Scientist: The target is the LprI N-terminal domain-containing lysozyme inhibitor protein from Devosia sp. Root413D1, possibly just one domain of it: MLVLGAALVAAAPVEAASKCRPIEAARITQMWDHYRKQPTAAAMSISGDFQCLSIERTYQVVCRTRTTHYAHPSIVIRTVFQSGNGIQVRTEADTAADCGSFVRLMDEYNQLTKDTLGGL

The starting design is a 69-residue minibinder: MDRAILFLLIPALNLLMELREVLKRVDGDGGDDRRRERRRVRRRMRRVTRRIRRLVRAFRRRRRRRRRR

The predicted pose of the binder on its target:
Amino acid sequence: MLVLGAALVAAAPVEAASKCRPIEAARITQMWDHYRKQPTAAAMSISGDFQCLSIERTYQVVCRTRTTHYAHPSIVIRTVFQSGNGIQVRTEADTAADCGSFVRLMDEYNQLTKDTLGGL
Amino acid sequence: MDRAILFLLIPALNLLMELREVLKRVDGDGGDDRRRERRRVRRRMRRVTRRIRRLVRAFRRRRRRRRRR
Repeated sequence: MLVLGAALVAAAPVEAASKCRPIEAARITQMWDHYRKQPTAAAMSISGDFQCLSIERTYQVVCRTRTTHYAHPSIVIRTVFQSGNGIQVRTEADTAADCGSFVRLMDEYNQLTKDTLGGL
Repeated sequence: MDRAILFLLIPALNLLMELREVLKRVDGDGGDDRRRERRRVRRRMRRVTRRIRRLVRAFRRRRRRRRRR
């Protein structure tokens, strides 16, 4: 519960935080396979509990959890796009894990965005 | 020009996330070695963050100069 994060939390995970609807693990695999096959998809350096791709054509980073992650299985898609005030990052995600774990994962991504782009 | 700046942001954002994951693994009680490791990771994170911020500021400057409305 961050003092400044109250507004950022509401903005960043609006759709995911207001309604967590887990999907089937097979659907997460299908999503990963879809992104892996996109033009300009490339494996990114991987350490820790994620496997990631960059997709140059659509300005995206797509990460799925490995089995060692507390929110496994989950997939997170971050898209960089131009906004009227500059550059923003949209985060979209799905989970086949429990909603508590998923919300914690989204909070981590929101904190990363704040730490990177906050104040710009 | 705007495509180039967006391109450079993607690897930087991913690198920052990977460093955050490394930081979580070295977090906790430990001897001087773990404290040194955490400090090193935090320094790398700061450098990547500064690079991202410089790219965003460059984008904003170029957009201001070419604004037509």

How does it sit?

Colleague: These structures and binding effects are predictions, so experiments might disagree. The binder's first helix lays Leu6, Ile10, Leu16 and Met17 across target Tyr59, Val61, Ile87, Tyr109 and Leu112. Its second helix meets target Thr116, Leu120 and the region around Gly86.

Scientist: What do Leu16Asn and Phe59Leu do?

Colleague: The variant ranks worse than the start. Asn16 hydrogen-bonds to target Thr116 but gives up leucine's packing there and on Leu112, while Leu59 no longer reaches target Gly86. Reduced nonpolar coverage may be the cost.

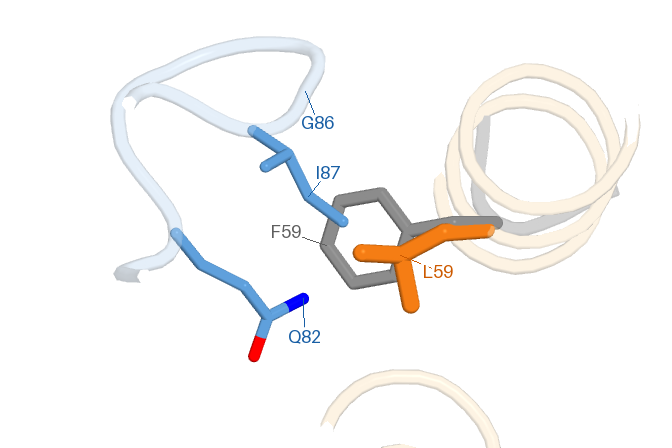
Phe59Leu beside target Gln82, Gly86 and Ile87, with the old side chain gray, the new one orange and target residues blue. Only one of the repeated predictions is pictured each time, with dashes for its possible hydrogen bonds; only those that persist from model to model count as bonds in the text.

Scientist: And Glu21Gln with Arg63Ile?

Colleague: Predicted affinity increases greatly. Glu21 sits near the target's negative Asp49 and Glu108; neutral Gln21 probably relieves that repulsion, and it hydrogen-bonds to Glu108. Position 63 trades a hydrogen bond to target Gly84's backbone for packing on Asn85, which binder Arg67 now also engages. Neither replacement is isolated, and both carry forward into the best design so far.

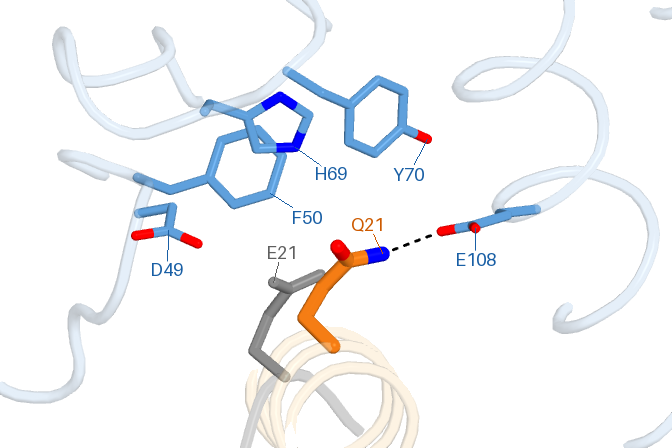
Glu21Gln near target Asp49, Phe50 and Glu108.

Scientist: What about adding Ile52Leu and Arg53Met?

Colleague: That scores far below the best design so far, with no reliable placement. Ile52 normally rests on target Thr116, and Arg53 hydrogen-bonds to the target backbone at Asp115 and Thr116. Methionine's side chain cannot donate those bonds, which may contribute.

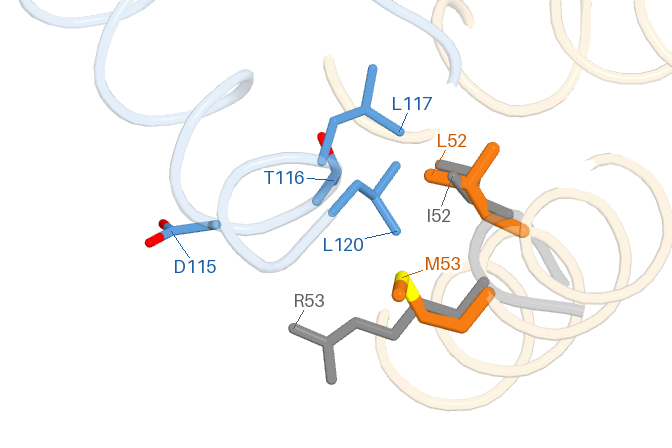
Arg53Met and Ile52Leu near target Asp115, Thr116 and Leu120.

Scientist: How do Leu13Met and Arg60Lys fare?

Colleague: The predicted effect is strongly negative. Position 13 exchanges a backbone hydrogen bond with target Arg78 for packing on Val89. Lys60 keeps arginine's contacts with target Leu120, but binder Arg53 loses its bond to target Thr116. These conservative replacements may disturb the hydrogen bonding that seats the helices.

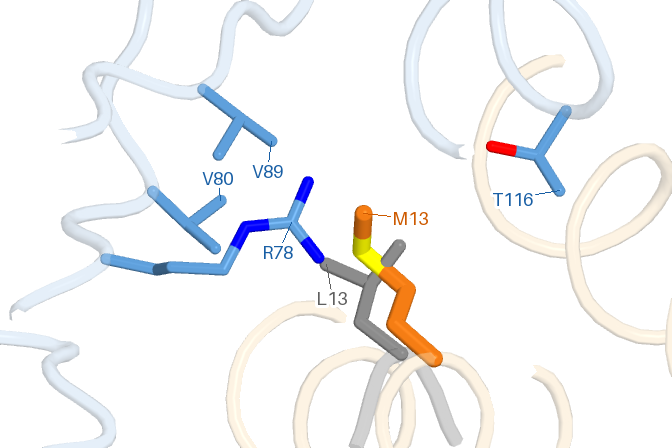
Leu13Met near target Arg78, Val80 and Val89.

Scientist: And Leu13Tyr with Ile63Met?

Colleague: It ranks far worse, and its bound arrangement is uncertain. Tyrosine may be too bulky near target Arg78, though replacing Ile63, which lies against target Asn85, could also matter.

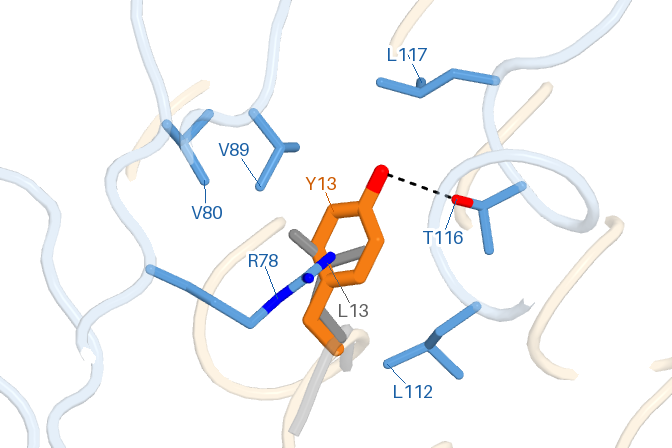
Leu13Tyr among target Arg78, Val89 and Leu112.

Scientist: What happens with Met1Tyr and Asn14Asp?

Colleague: Predicted affinity decreases sharply, and no dependable complex emerges. Met1 has no stable target contact, whereas Asn14 nestles against target Met44, Cys52 and Val61. Putting a charge in that nonpolar patch is a plausible penalty.

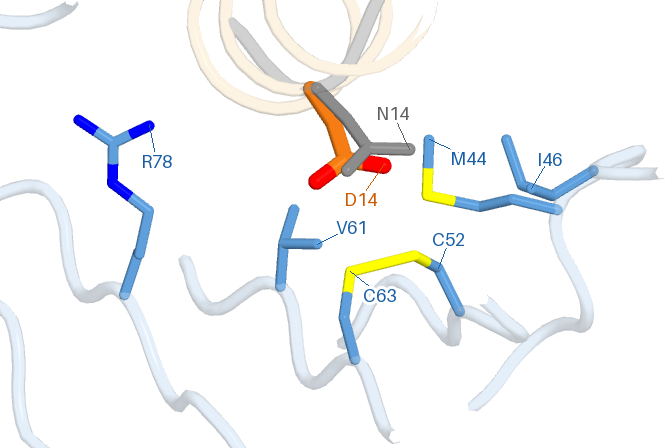
Asn14Asp beside target Met44, Cys52 and Val61.

Scientist: Leu6Asp together with Ile10Val?

Colleague: That comes out far behind in the prediction, without a trustworthy placement. Leu6 covers target Tyr59 and Ile87, and Ile10 covers target Tyr59, Gln60, Val61 and Val80. A new charge and a shorter side chain probably suit these largely hydrophobic strands poorly.

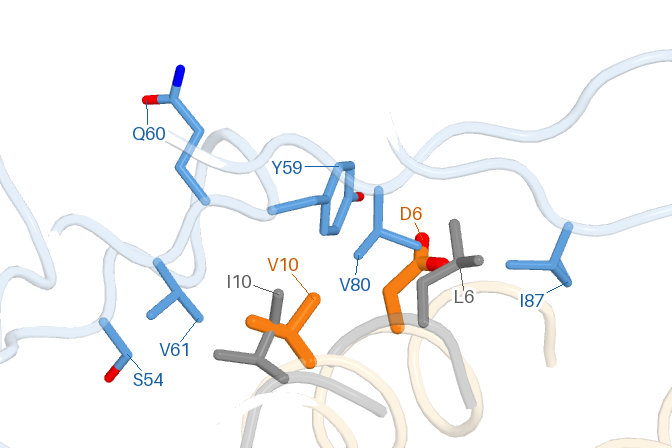
Ile10Val and Leu6Asp near target Tyr59, Val61 and Ile87.

Scientist: What about Leu16Trp and Gln21Asn?

Colleague: The variant scores far below the best design so far, and its contacts cannot be assigned. Tryptophan may crowd leucine's spot on target Leu112 and Thr116, while asparagine may fall short of glutamine's target partners, Phe50 and Glu108.

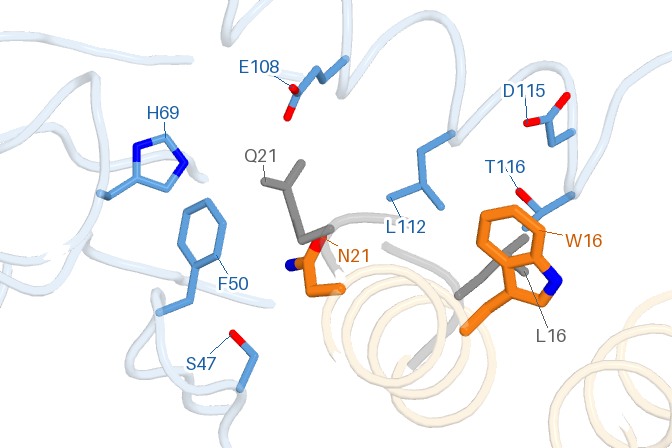
Leu16Trp and Gln21Asn near target Phe50, Glu108 and Leu112.

Scientist: And Phe7Trp with Ile10Leu?

Colleague: It ranks about level, so neither is kept. Leu10 touches the same target residues as isoleucine. Trp7 retains target Glu56 but loses Tyr59, and binder Gln21 loses its bond to target Glu108. The larger ring brings no evident advantage.

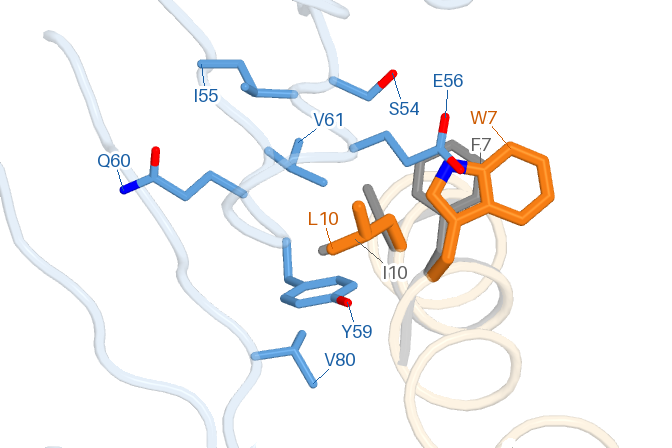
Ile10Leu and Phe7Trp beside target Glu56, Tyr59 and Val61.

Scientist: How about Arg53Phe and Arg67Met?

Colleague: Their predicted effect is strongly negative. Phe53 leans on target Thr116 but loses arginine's bonds to the target backbone and its contact with Leu120. Met67 only grazes target Asn85, where arginine hydrogen-bonds. Nonpolar contact seems a poor substitute here.

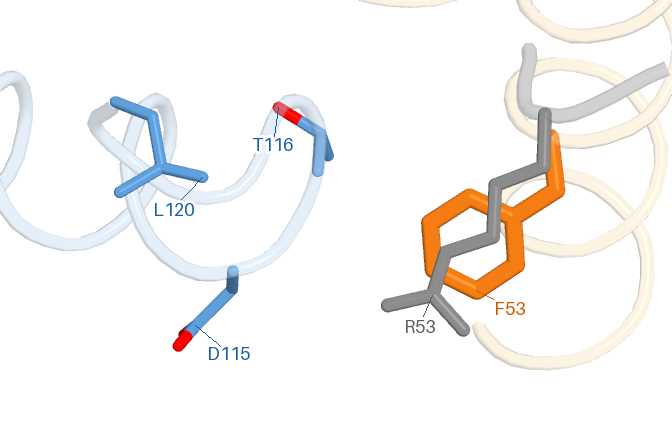
Arg53Phe near target Asp115, Thr116 and Leu120.

Scientist: What do Leu16Ile and Arg20Gln give?

Colleague: A large decrease in predicted affinity. Ile16 keeps leucine's partners, but Arg20's salt bridge to target Asp115 and packing on Gln111 give way to a faint touch on Leu112. Binder Arg25 also loses its bridge to target Asp49, suggesting poorer charge pairing overall.

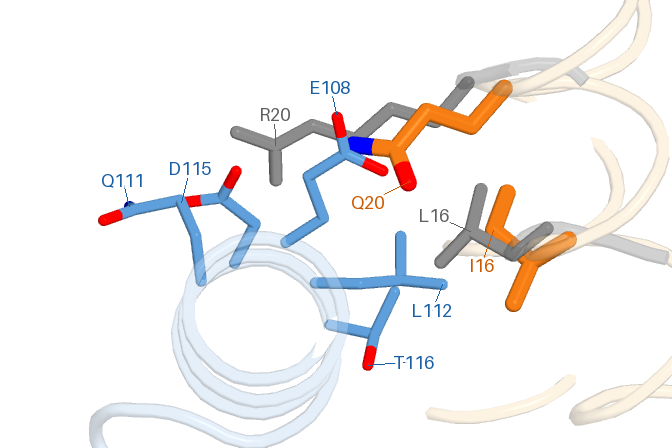
Leu16Ile and Arg20Gln beside target Gln111, Leu112 and Asp115.

Scientist: And Glu18Ile with Ile52Leu?

Colleague: It ranks far worse, with no convincing bound arrangement. Glu18 only brushes the target around Ser47 and Phe50, so its contacts explain little. Both variants containing Ile52Leu fare badly, hinting that shape matters against target Thr116, but neither isolates it.

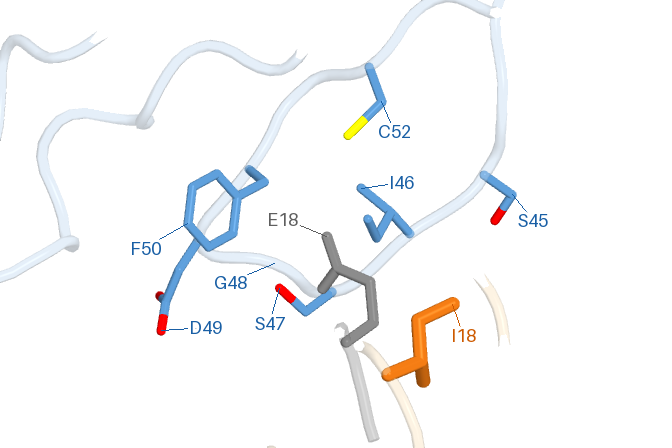
Glu18Ile near target Ser47, Gly48 and Phe50.

Scientist: What about Met17Phe and Glu18Asn?

Colleague: They come out behind in the prediction. Phe17 keeps target Tyr109 and Leu112 while trading Glu108 for Phe50, and Asn18 gains a hydrogen bond to target Ser47. These contacts don't explain the decline.

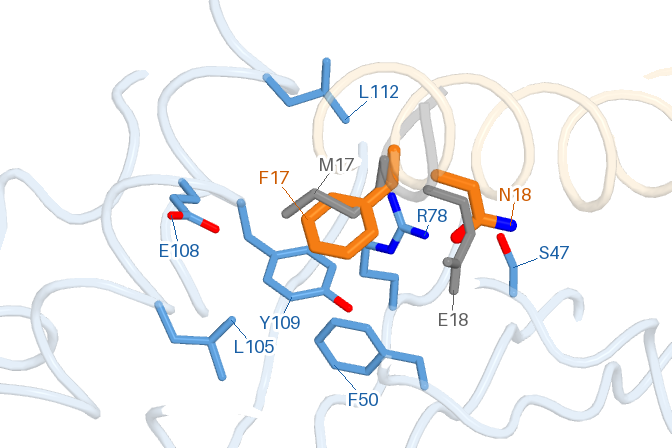
Met17Phe and Glu18Asn near target Ser47, Phe50 and Tyr109.

Scientist: And Ile10Leu with Lys24Met?

Colleague: This ranks better, becoming the best design so far with both replacements. Leu10 retains isoleucine's partners. Met24 gives up lysine's salt bridge to target Glu108 but still lies against it and adds Tyr70. Binder Arg20 now bridges to Glu108, while Gln21's bond to it goes. Added packing with the charge still paired may help, though neither replacement is tested alone.

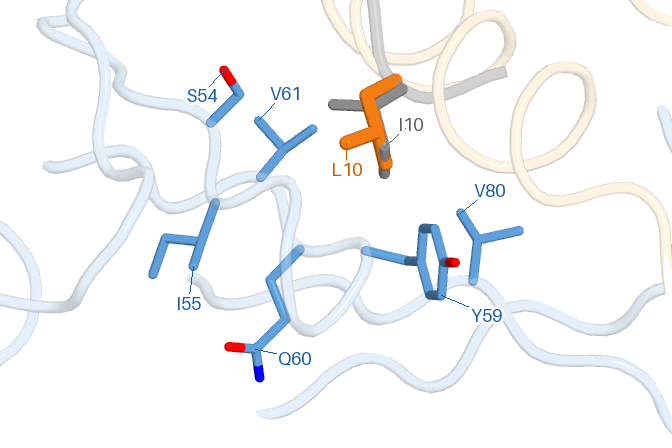
Ile10Leu against target Tyr59, Gln60, Val61 and Val80.

Scientist: From there, what do Met17Phe and Arg25Lys do?

Colleague: Predicted affinity decreases. Lys25 preserves the salt bridge to target Asp49, and Phe17 again swaps target Glu108 for Phe50. Flexible methionine may fit better than a rigid ring, although the contacts show no clear cause.

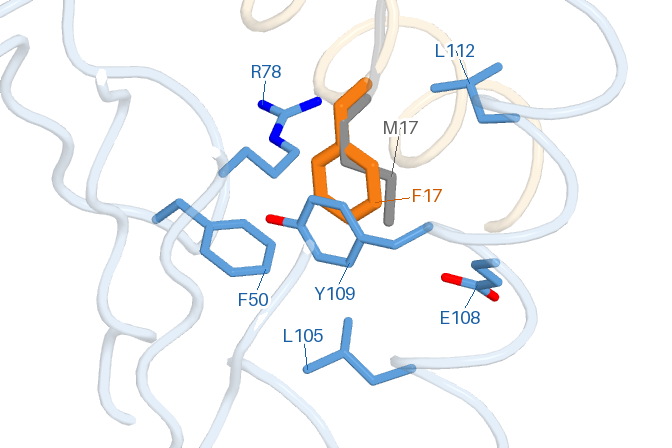
Met17Phe among target Phe50, Tyr109 and Leu112.

Scientist: How about Val41Leu and Phe59Trp?

Colleague: The variant scores below the best design so far. Position 41 has no lasting target contact either way. Trp59 adds target Asn85 to phenylalanine's partners, but binder Ile63 loses that same residue and Leu10 loses target Val80. The bigger ring may displace other packing.

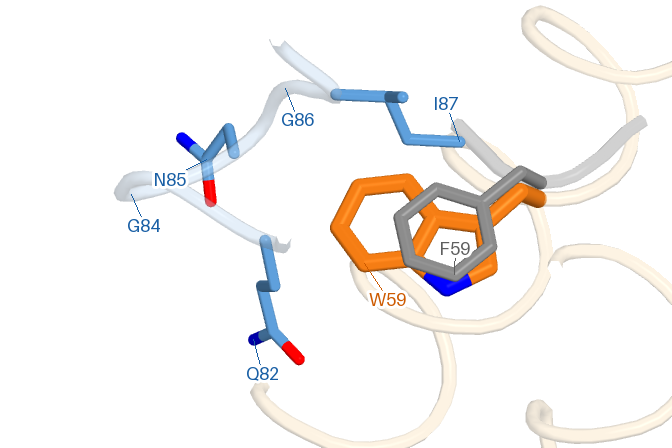
Phe59Trp beside target Gln82, Asn85 and Ile87.

Scientist: And Asn14Thr with Met17Phe?

Colleague: That comes out far behind in the prediction. Thr14 trades target Cys52 for Ile46, and Phe17 adds target Phe50 and Leu105. Meanwhile, binder Leu13 loses its backbone bond with target Arg78, and binder Gln21 leaves Phe50. The new contacts may come at the expense of the helix's seating.

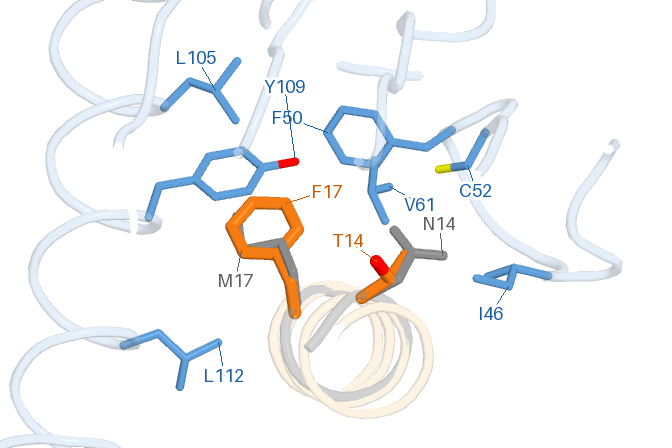
Met17Phe and Asn14Thr near target Ile46, Phe50 and Tyr109.

Scientist: Which design is best overall?

Colleague: The one carrying Ile10Leu, Glu21Gln, Lys24Met and Arg63Ile. It ranks far better than the start, with a confidently predicted interface: MDRAILFLLLPALNLLMELRQVLMRVDGDGGDDRRRERRRVRRRMRRVTRRIRRLVRAFRRRIRRRRRR

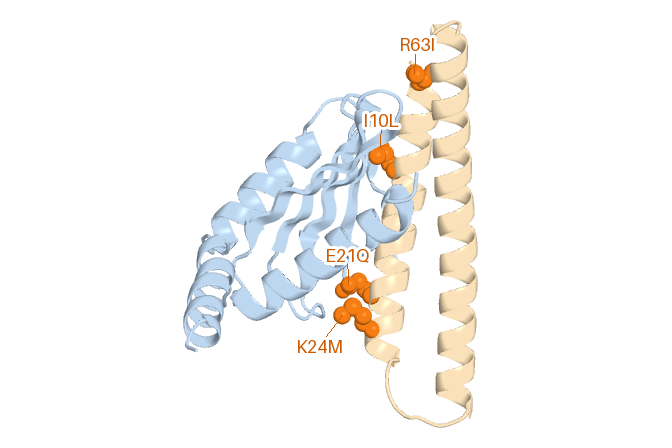
The final complex, with the target pale blue, the binder pale orange and side chains differing from the start as orange spheres.

Scientist: So what does this target want from a binder?

Colleague: The predictions favor medium-sized hydrophobic side chains along the first helix: Leu6 and Leu10 on the target's strands, Leu16 and Met17 on its helix around Leu112, and Met24 by its Tyr70. They also favor keeping Leu13 and uncharged Asn14. Near the target's acidic residues, they prefer positive Arg20 and Arg25 alongside neutral Gln21, which ends up hydrogen-bonded to target His69.

On the second helix, they favor Ile52 against target Thr116, Arg53 bonding to the target backbone, and Phe59, Ile63 and Arg67 around the target's Asn85 loop.

Because the replacements come in pairs, individual preferences remain inferences. Still, the predictions argue against acidic residues at binder positions 6, 14 and 21, larger rings at 13, 16, 17 and 59, and giving up arginine at 20 or 53.